The target was a bacterial protein containing the N-terminal alpha domain of a ribonucleotide reductase, the enzyme that makes the building blocks of DNA. Its binding site combined helices and loops, with aromatic, aliphatic and charged side chains.

Target sequence: MIANEVAKNWILLNNEIMIKHDDEFSLHKDKEAVRAYFLEYVNKNTVFFYTLKEKVDYLIENDYYIDFYQWFTFEQMEEVYNYVFAKKFRFQSFMAAFKFFQSYALRDDSGEKFLERYEDRVVAVALFLAREEGVQKAIEYAEIMINQEYQPATPTFLNAGKKRSGELVSCFLDEIW

Starting sequence of the 64-residue minibinder: MDVEIKEVELDGKKYVATVYKKSVSGKGPPLVFYFDEDDNYYEPNSAEDLDDKSKKILELALKQ

Backbone model:
């Protein structure tokens, strides 16, 4: 239940925007909500990595990701990451950003820190889908996802590439009861 | 992780920077994400990916 009060404040702001979404005022409020969400919550609760290699190694070695090294070299994974991050993805709305971080982004074991940005989730799904097909296929999958030409099914986008995907559901049941 | 939010000014324009001083390993240089005056967000994928503008913003934020 991390940041429930913070999330409630952002939901209220977003509802105000949705009520007035048909004018220029609503557009400014949506960008303001995204900025506040990132500055006051997302960025303060993100585990960050200075290099890509540090990120990939950390996520694999700590069992957040499956061992992608079984199919790819670091240089091949780096190629996919560089491709996706060069697209400069930006959320179209506050609701899109909020849904991603609340529902899809990988979190650390505390449940309070984000380990992924949107691009990371796209890369992980692409690498997973292409793991027996090669790096060029991973780039093709990443391209159609980051360009919003294809959206994987919710279970795939949530779980692909995560080592604990089945355990995530199990952990919720074990912790909530 | 040391995360700081800093307001900086570069070439007459204002930015709000998020500065990351330590990675999980304690290695590497500091990293920066920032918003510009139009609330556009800039996020590199690594410290090696910082363009010249991001490097200047990071430098200014670290001086504070």
């Amino acid at each position: 239940m991390i940041a429930n009060e913070v999330a409630k404040n952002w939901i209220l702001l977003n509802n105000e925007i949705m009520i007035k979404h048909d004018d220029e005022f609503s557009l400014h409020k949506d960008k303001e909500a995204v900025r506040a969400y990132f500055l006051e919550y997302v960025n303060k609760n993100t585990v960050f990595f200075y290099t890509l290699k540090e990120k990939v190694d950390y996520l694999i070695e700590n069992d957040y990701y499956i061992d992608f090294y079984q199919w790819f070299t670091f240089e091949q994974m780096e190629e996919v990451y560089n491709y996706v991050f060069a697209k400069k993805f930006r959320f179209q709305s506050f609701m899109a950003a909020f849904k991603f971080f609340q529902s899809y982004a990988l979190r650390d074991d505390s449940g309070e820190k984000f380990l992924e940005r949107y691009e990371d989730r796209v890369v992980a799904v692409a690498l997973f889908l292409a793991r027996e097909e090669g790096v060029q296929k991973a780039i093709e999958y990443a391209e159609i996802m980051i360009n919003q030409e294809y959206q994987p099914a919710t279970p795939t986008f949530l779980n692909a590439g995560k080592k604990r995907s089945g355990e995530l559901v199990s952990c919720f049941l074990d912790e909530i009861w | 992780m040391d995360v700081e939010i800093k307001e900086v000014e570069l070439d007459g324009k204002k930015y709000v920077a998020t500065v990351y001083k330590k990675s999980v390993s304690g290695k590497g240089p500091p990293l920066v994400f920032y918003f510009d005056e139009d609330d556009n967000y800039y996020e590199p994928n690594s410290a090696e990916d910082l363009d010249d503008k991001s490097k200047k913003i990071l430098e200014l934020a670290l001086k504070q």

All structures and binding outcomes here were predicted by computation, and none was measured in an assay. Each design carried substitutions in the best binder so far, called the template, and was compared with it.

The first design carried I5N. Binder Ile5, in the first strand, had packed against target Leu39. With I5N introduced, the predicted affinity held steady, and the template was kept. The asparagine hydrogen-bonded to the backbone of Leu39, so a polar contact may have compensated for the hydrophobic one.

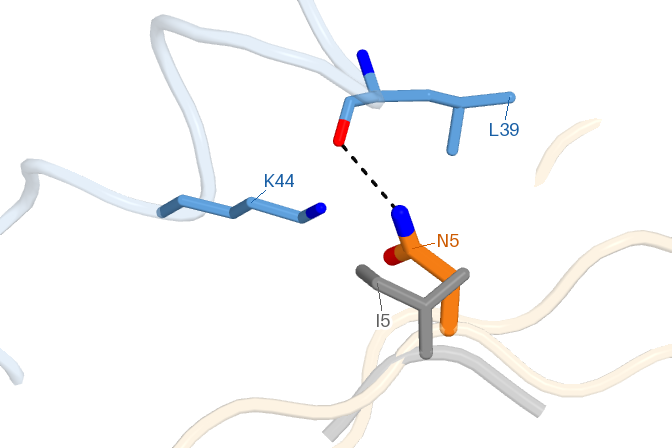
I5N beside target Leu39 and Lys44, with the old side chain in gray, the new one in orange and target residues in blue. The close-ups each come from a single predicted structure, whose polar contacts are dashed; the text follows the consensus of the predictions, so the two can differ.

P29V replaced a loop proline that had only grazed target Tyr50. In the model, this binder plausibly bound less well, and the substitution was dropped. Valine packed against Tyr50, but binder Val24 lost contact with target Glu54. Proline restricts the backbone, and its removal may have loosened the loop.

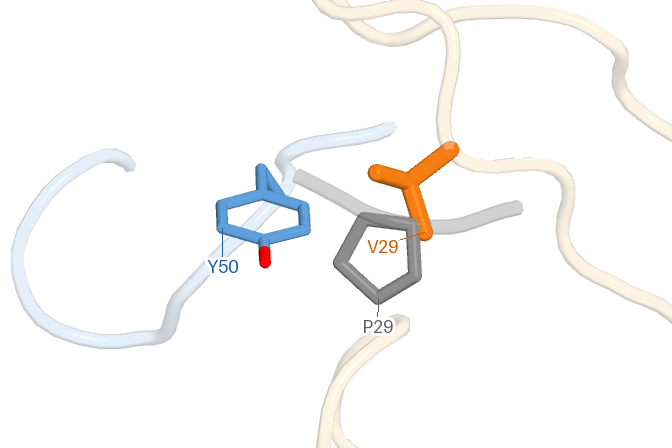
P29V beside target Tyr50.

S25G altered the same loop, where binder Ser25 had hydrogen-bonded to target Glu54 through both side chain and backbone. Relative to the template, it weakened the predicted association and was discarded. Glycine made no lasting contact, and binder Val24 again parted from Glu54. The loop had probably lost a polar anchor while becoming more flexible.

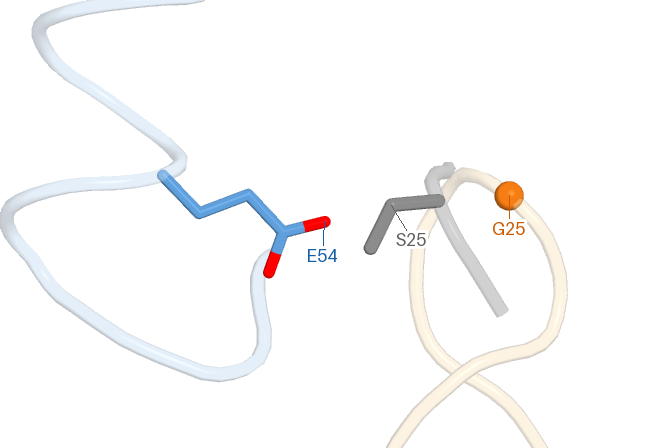
S25G beside target Glu54.

G28Y put an aromatic ring on a loop position that had scarcely reached target Tyr50. This design underperformed the template in predicted binding and was set aside. The ring packed on Tyr50, but contacts from binder Val24 to target Glu54 and from binder Asp39 to target Lys31 disappeared. The loop may have needed a backbone conformation that glycine adopts more easily.

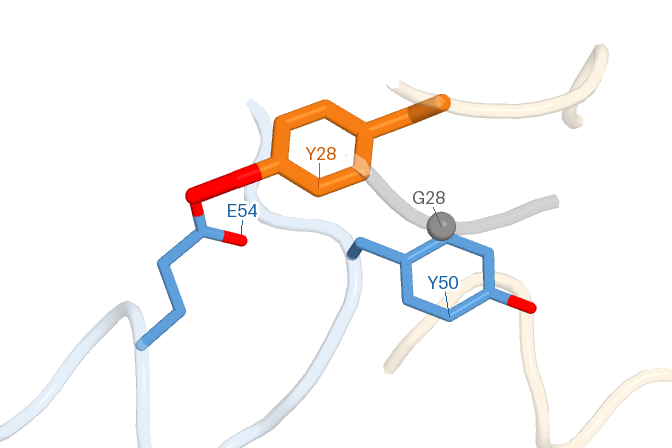
G28Y beside target Tyr50 and Glu54.

K22E reversed the charge of a loop residue with no stable target contact. Predicted binding stayed put, as did the template. The glutamate merely brushed target Tyr50, which probably left the reversed charge little to act on.

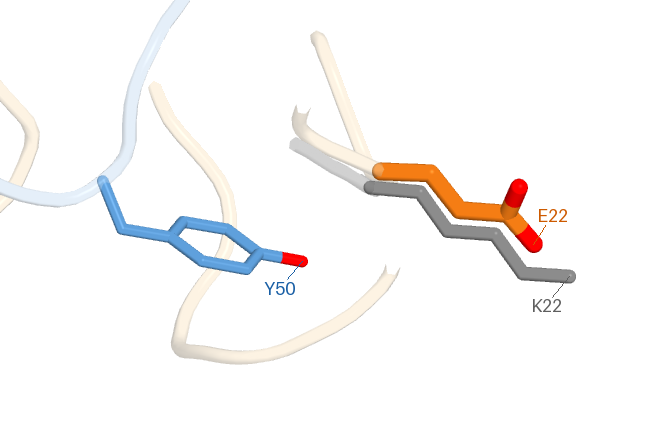
K22E beside target Tyr50.

The next design combined K21V/V24L/S25R. Binder Lys21 had made no lasting contact, Val24 had packed against target Phe49, Glu54 and Tyr58, and Ser25 had hydrogen-bonded to Glu54. The predicted affinity fell, and none of the three was retained. The new valine also stayed clear of the target. Leucine packed on target Val47, Phe49 and Tyr58 and made a backbone hydrogen bond with Phe48, while arginine formed a salt bridge with Glu54. Farther away, binder Tyr41 lost its backbone bond to target Arg90. The decline could not be assigned to any one substitution.

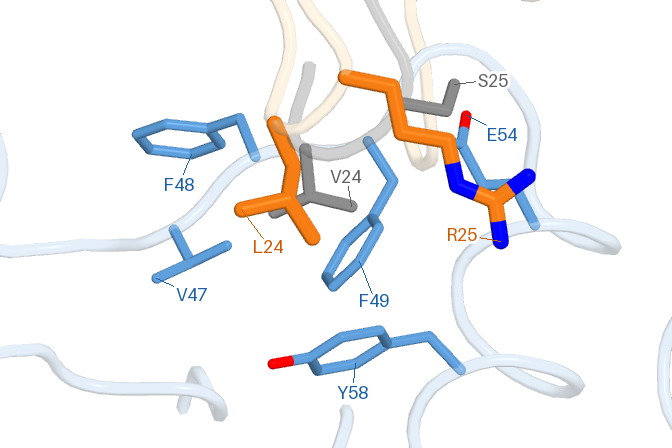
V24L and S25R beside target Val47, Phe48, Phe49, Glu54 and Tyr58.

E43Q neutralized a loop glutamate that had packed against target Arg117 and formed a salt bridge with it. The modelled binder plausibly bound better, and it became the template. Glutamine packed on target Phe85 and Arg117 and hydrogen-bonded to both Arg117 and Glu119. An amide can donate as well as accept hydrogen bonds, which likely suited these oppositely charged neighbors better than a carboxylate attracted by one and repelled by the other.

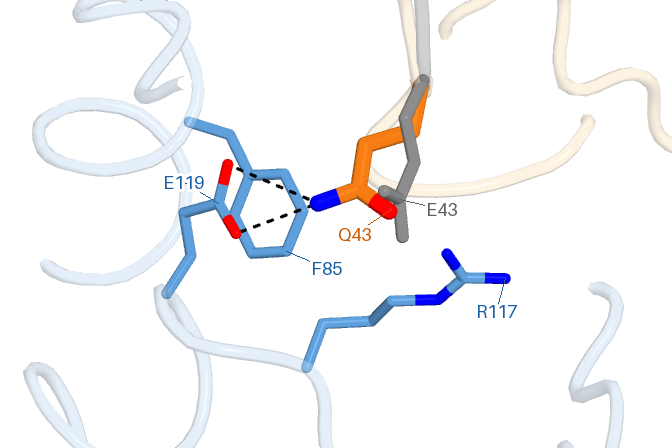
E43Q beside target Phe85, Arg117 and Glu119.

I5V/Y20N/Y41K changed three strand residues. Binder Ile5 had rested on target Leu39. Binder Tyr20 had packed on target Asn43 and Phe48, with hydrogen bonds to the Asn43 backbone and Arg117. Binder Tyr41 had packed on target Phe38 and Arg90 and hydrogen-bonded to Arg90 and Phe91. The substitutions greatly weakened the predicted association and were rejected. The binder could no longer be placed reliably, so no new contacts could be described. Losing two interface rings was a likely cause, although no substitution was tested alone.

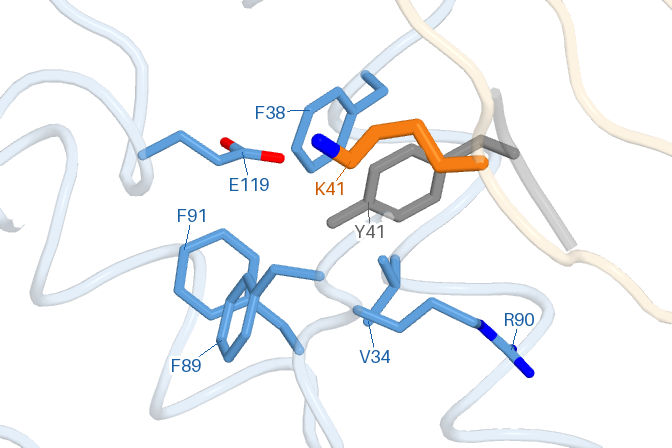
Y41K beside target Val34, Phe38, Phe89, Arg90, Phe91 and Glu119.

S23Y enlarged a loop serine that had lain against target Phe48, Phe49 and Tyr50 and hydrogen-bonded to Glu54. In predicted binding it fell short of the template, which was kept. Tyrosine touched the same three rings but made no bond to Glu54, and a backbone hydrogen bond between binder Val24 and target Phe48 was lost. The bulkier side chain may have kept the loop from seating closely.

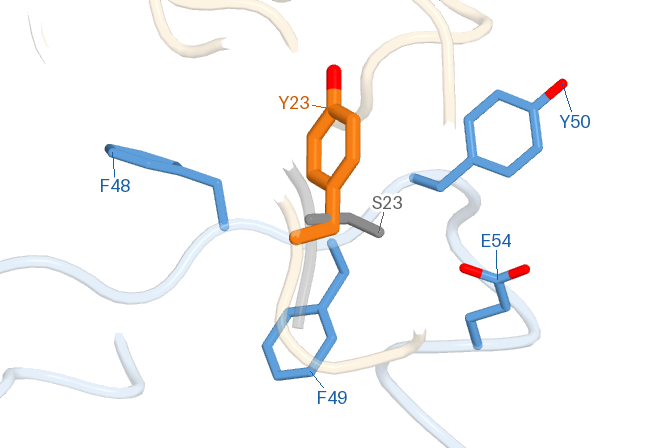
S23Y beside target Phe48, Phe49, Tyr50 and Glu54.

K22R exchanged one positive side chain for another at binder Lys22, which in this template just reached target Phe48. Predicted binding went down, and the design was not adopted. Arginine made equally little contact. Elsewhere, binder Tyr20 lost its bond to target Arg117, and binder Phe33 left target Phe38 and Asn43. The local contacts did not explain the result.

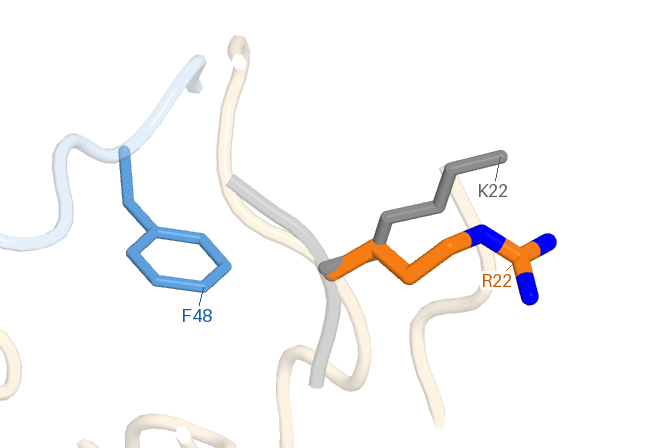
K22R beside target Phe48.

Y20F/K22R/V24I paired that arginine with two other substitutions. Binder Tyr20 had packed on target Asn43 and Phe48 and hydrogen-bonded to Asn43 and Arg117, while binder Lys22 had grazed Phe48. Binder Val24 had touched target Val47, Phe49, Glu54 and Tyr58 and bonded to the Phe48 backbone. The predicted affinity rose, and all three entered the template.

Phenylalanine gave up the hydrogen bonds and packed on target Asn43, Thr46 and Phe48, while arginine remained peripheral. Isoleucine kept the valine's contacts except for Glu54. The backbones of binder Gln43 and Pro44 now bonded to target Arg117. Since K22R alone had been unfavorable, better hydrophobic packing at position 20, position 24 or both was the likelier explanation.

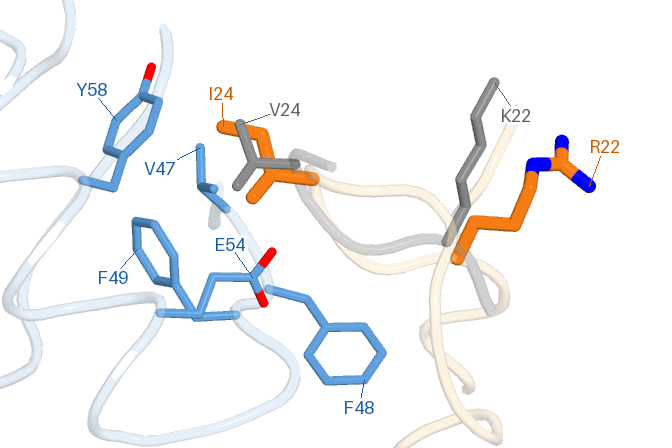
V24I and K22R beside target Val47, Phe48, Phe49, Glu54 and Tyr58.

Q43E restored the original glutamate where binder Gln43 had been bonding to target Arg117 through its backbone. This binder was predicted to bind less well, so glutamine stayed. The salt bridge to Arg117 returned, but the carboxylate sat close to target Glu119, and binder Pro44 lost its bond to Arg117. Together with E43Q, this suggested that repulsion from Glu119 outweighed the salt bridge.

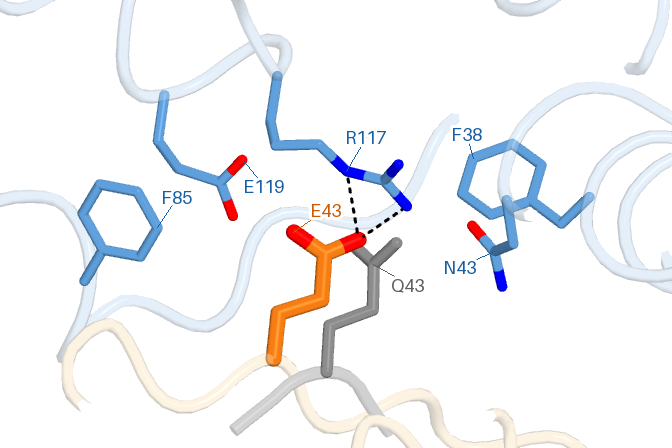
Q43E beside target Phe38, Asn43, Phe85, Arg117 and Glu119.

In V3P/T18A/K27V, two strand residues and a loop residue changed. Binder Val3 had packed on target Lys44, binder Thr18 had packed against and hydrogen-bonded to target Asn43, and binder Lys27 had skimmed target Tyr50. The modelled association weakened sharply, and the template was retained. Proline touched target Asn43 and Lys44, alanine hardly reached Leu39 or Asn43, and valine still only skimmed Tyr50. The missing threonine hydrogen bond or a strand distorted by proline could have been responsible, but the two were not separated.

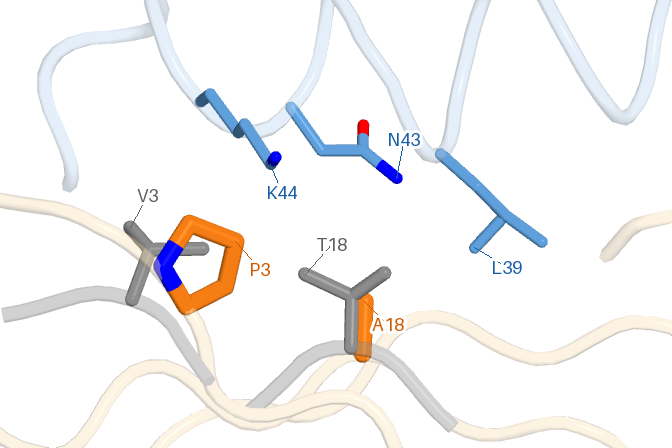
V3P and T18A beside target Leu39, Asn43 and Lys44.

D39Q replaced a fourth-strand aspartate that had packed on target Lys31 and Arg35 and formed a salt bridge with the latter. The design matched the template in predicted binding and did not replace it. Glutamine kept the packing without the salt bridge, suggesting that the charge pair had contributed little.

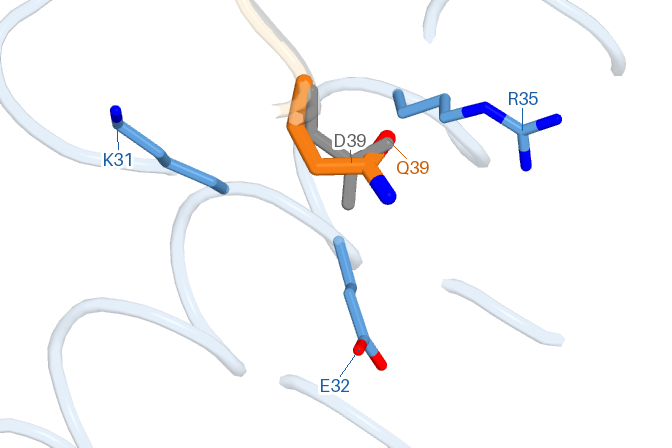
D39Q beside target Lys31, Glu32 and Arg35.

I24E placed a charge where binder Ile24 had packed on target Val47, Phe49 and Tyr58 and bonded to the Phe48 backbone. Predicted binding dropped steeply, and isoleucine was kept. Glutamate made the same contacts, so the likely difficulty was their chemistry. A carboxylate among hydrophobic side chains must shed water with little compensation, and the nearby target Glu54 may also have repelled it.

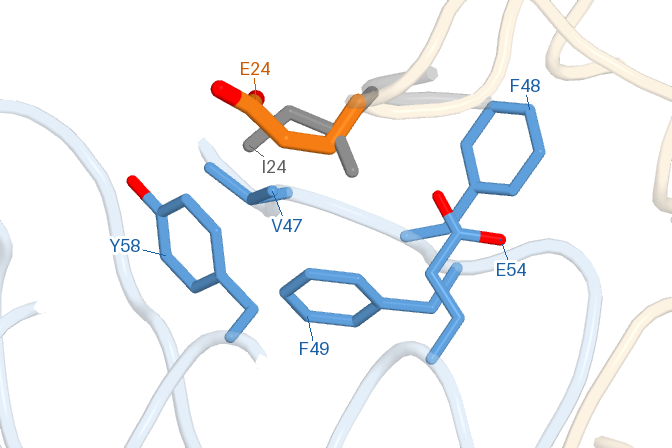
I24E beside target Val47, Phe48, Phe49, Glu54 and Tyr58.

E48M changed a loop glutamate that had lain against target Tyr50 and Thr51. With it introduced, the predicted affinity increased, and this design became the template. Methionine packed on Tyr50 alone, and binder Lys27 also settled against that ring. A flexible, nonpolar side chain probably suited the aromatic surface better than a charged one.

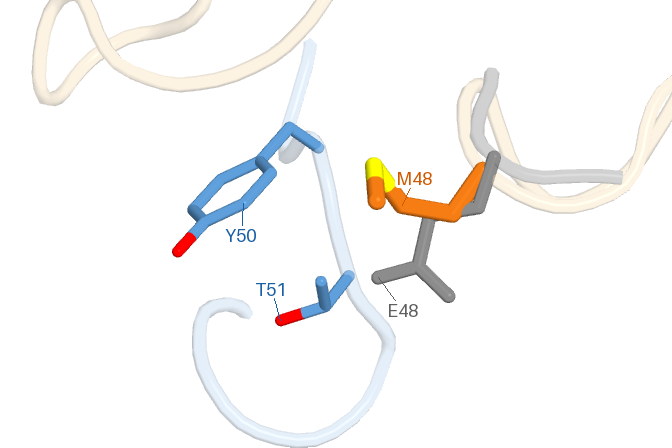
E48M beside target Tyr50 and Thr51.

N45P replaced a loop asparagine that had packed on target Phe85. The design fell far below the template in predicted binding and was discarded. Proline kept that contact and gained a backbone hydrogen bond to target Arg117, but binder Tyr41 lost its packing on target Val34 and Arg90 and its bond to the Phe91 backbone. A second proline directly after binder Pro44 may have stiffened the loop and displaced the tyrosine.

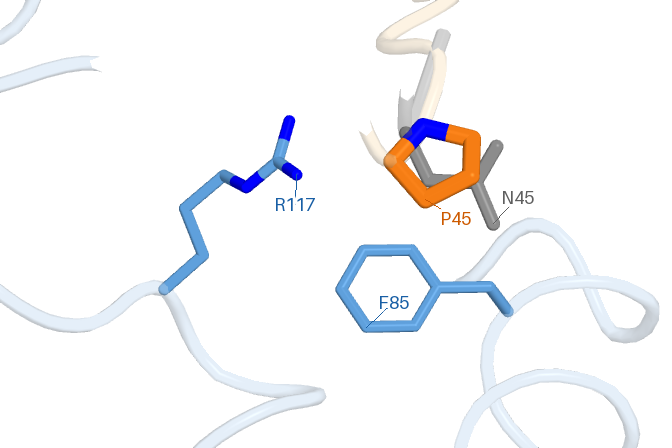
N45P beside target Phe85 and Arg117.

The best design overall therefore carried Y20F/K22R/V24I/E43Q/E48M. It was predicted to bind far better than the starting binder, with a confidently modelled interface.

Final sequence: MDVEIKEVELDGKKYVATVFKRSISGKGPPLVFYFDEDDNYYQPNSAMDLDDKSKKILELALKQ

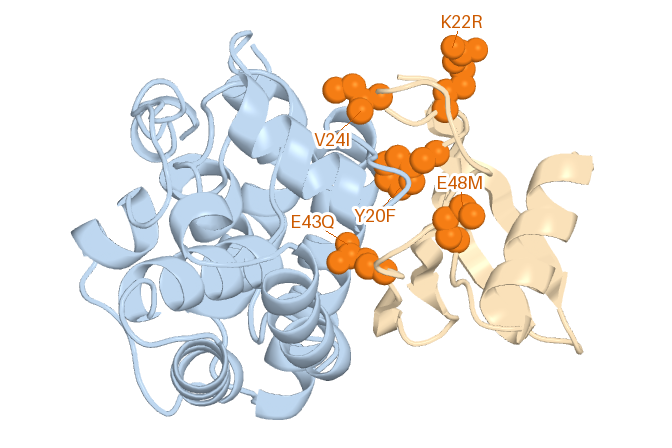
The final complex, with the target in pale blue, the binder in pale orange and side chains that differ from the start as orange spheres.

For this target, the predictions favored nonpolar side chains along the stretch from Val47 to Tyr50. Binder Phe20 and Leu31 lay against target Phe48, binder Ile24 against target Val47, Phe49 and Tyr58, and binder Met48 against target Tyr50. Small polar serines suited binder positions 23 and 25, the latter bonding to target Glu54. Near target Arg117 and Glu119, neutral glutamine was preferred at binder position 43. The best design also kept binder Thr18 bonded to target Asn43, and binder Phe35 and Tyr41 packed around target Phe38, although these were never changed singly. Binder positions 5 and 39 tolerated a neutral amide.

The predictions argued against a negative charge at binder position 24 or 43, a bulky ring at 23 or 28, glycine at 25, replacing Pro29 with valine and introducing proline at 45. They also disfavored the combinations that removed both interface tyrosines or paired a strand proline with the loss of Thr18. Throughout, an added contact or salt bridge mattered less than how well a side chain suited its surroundings.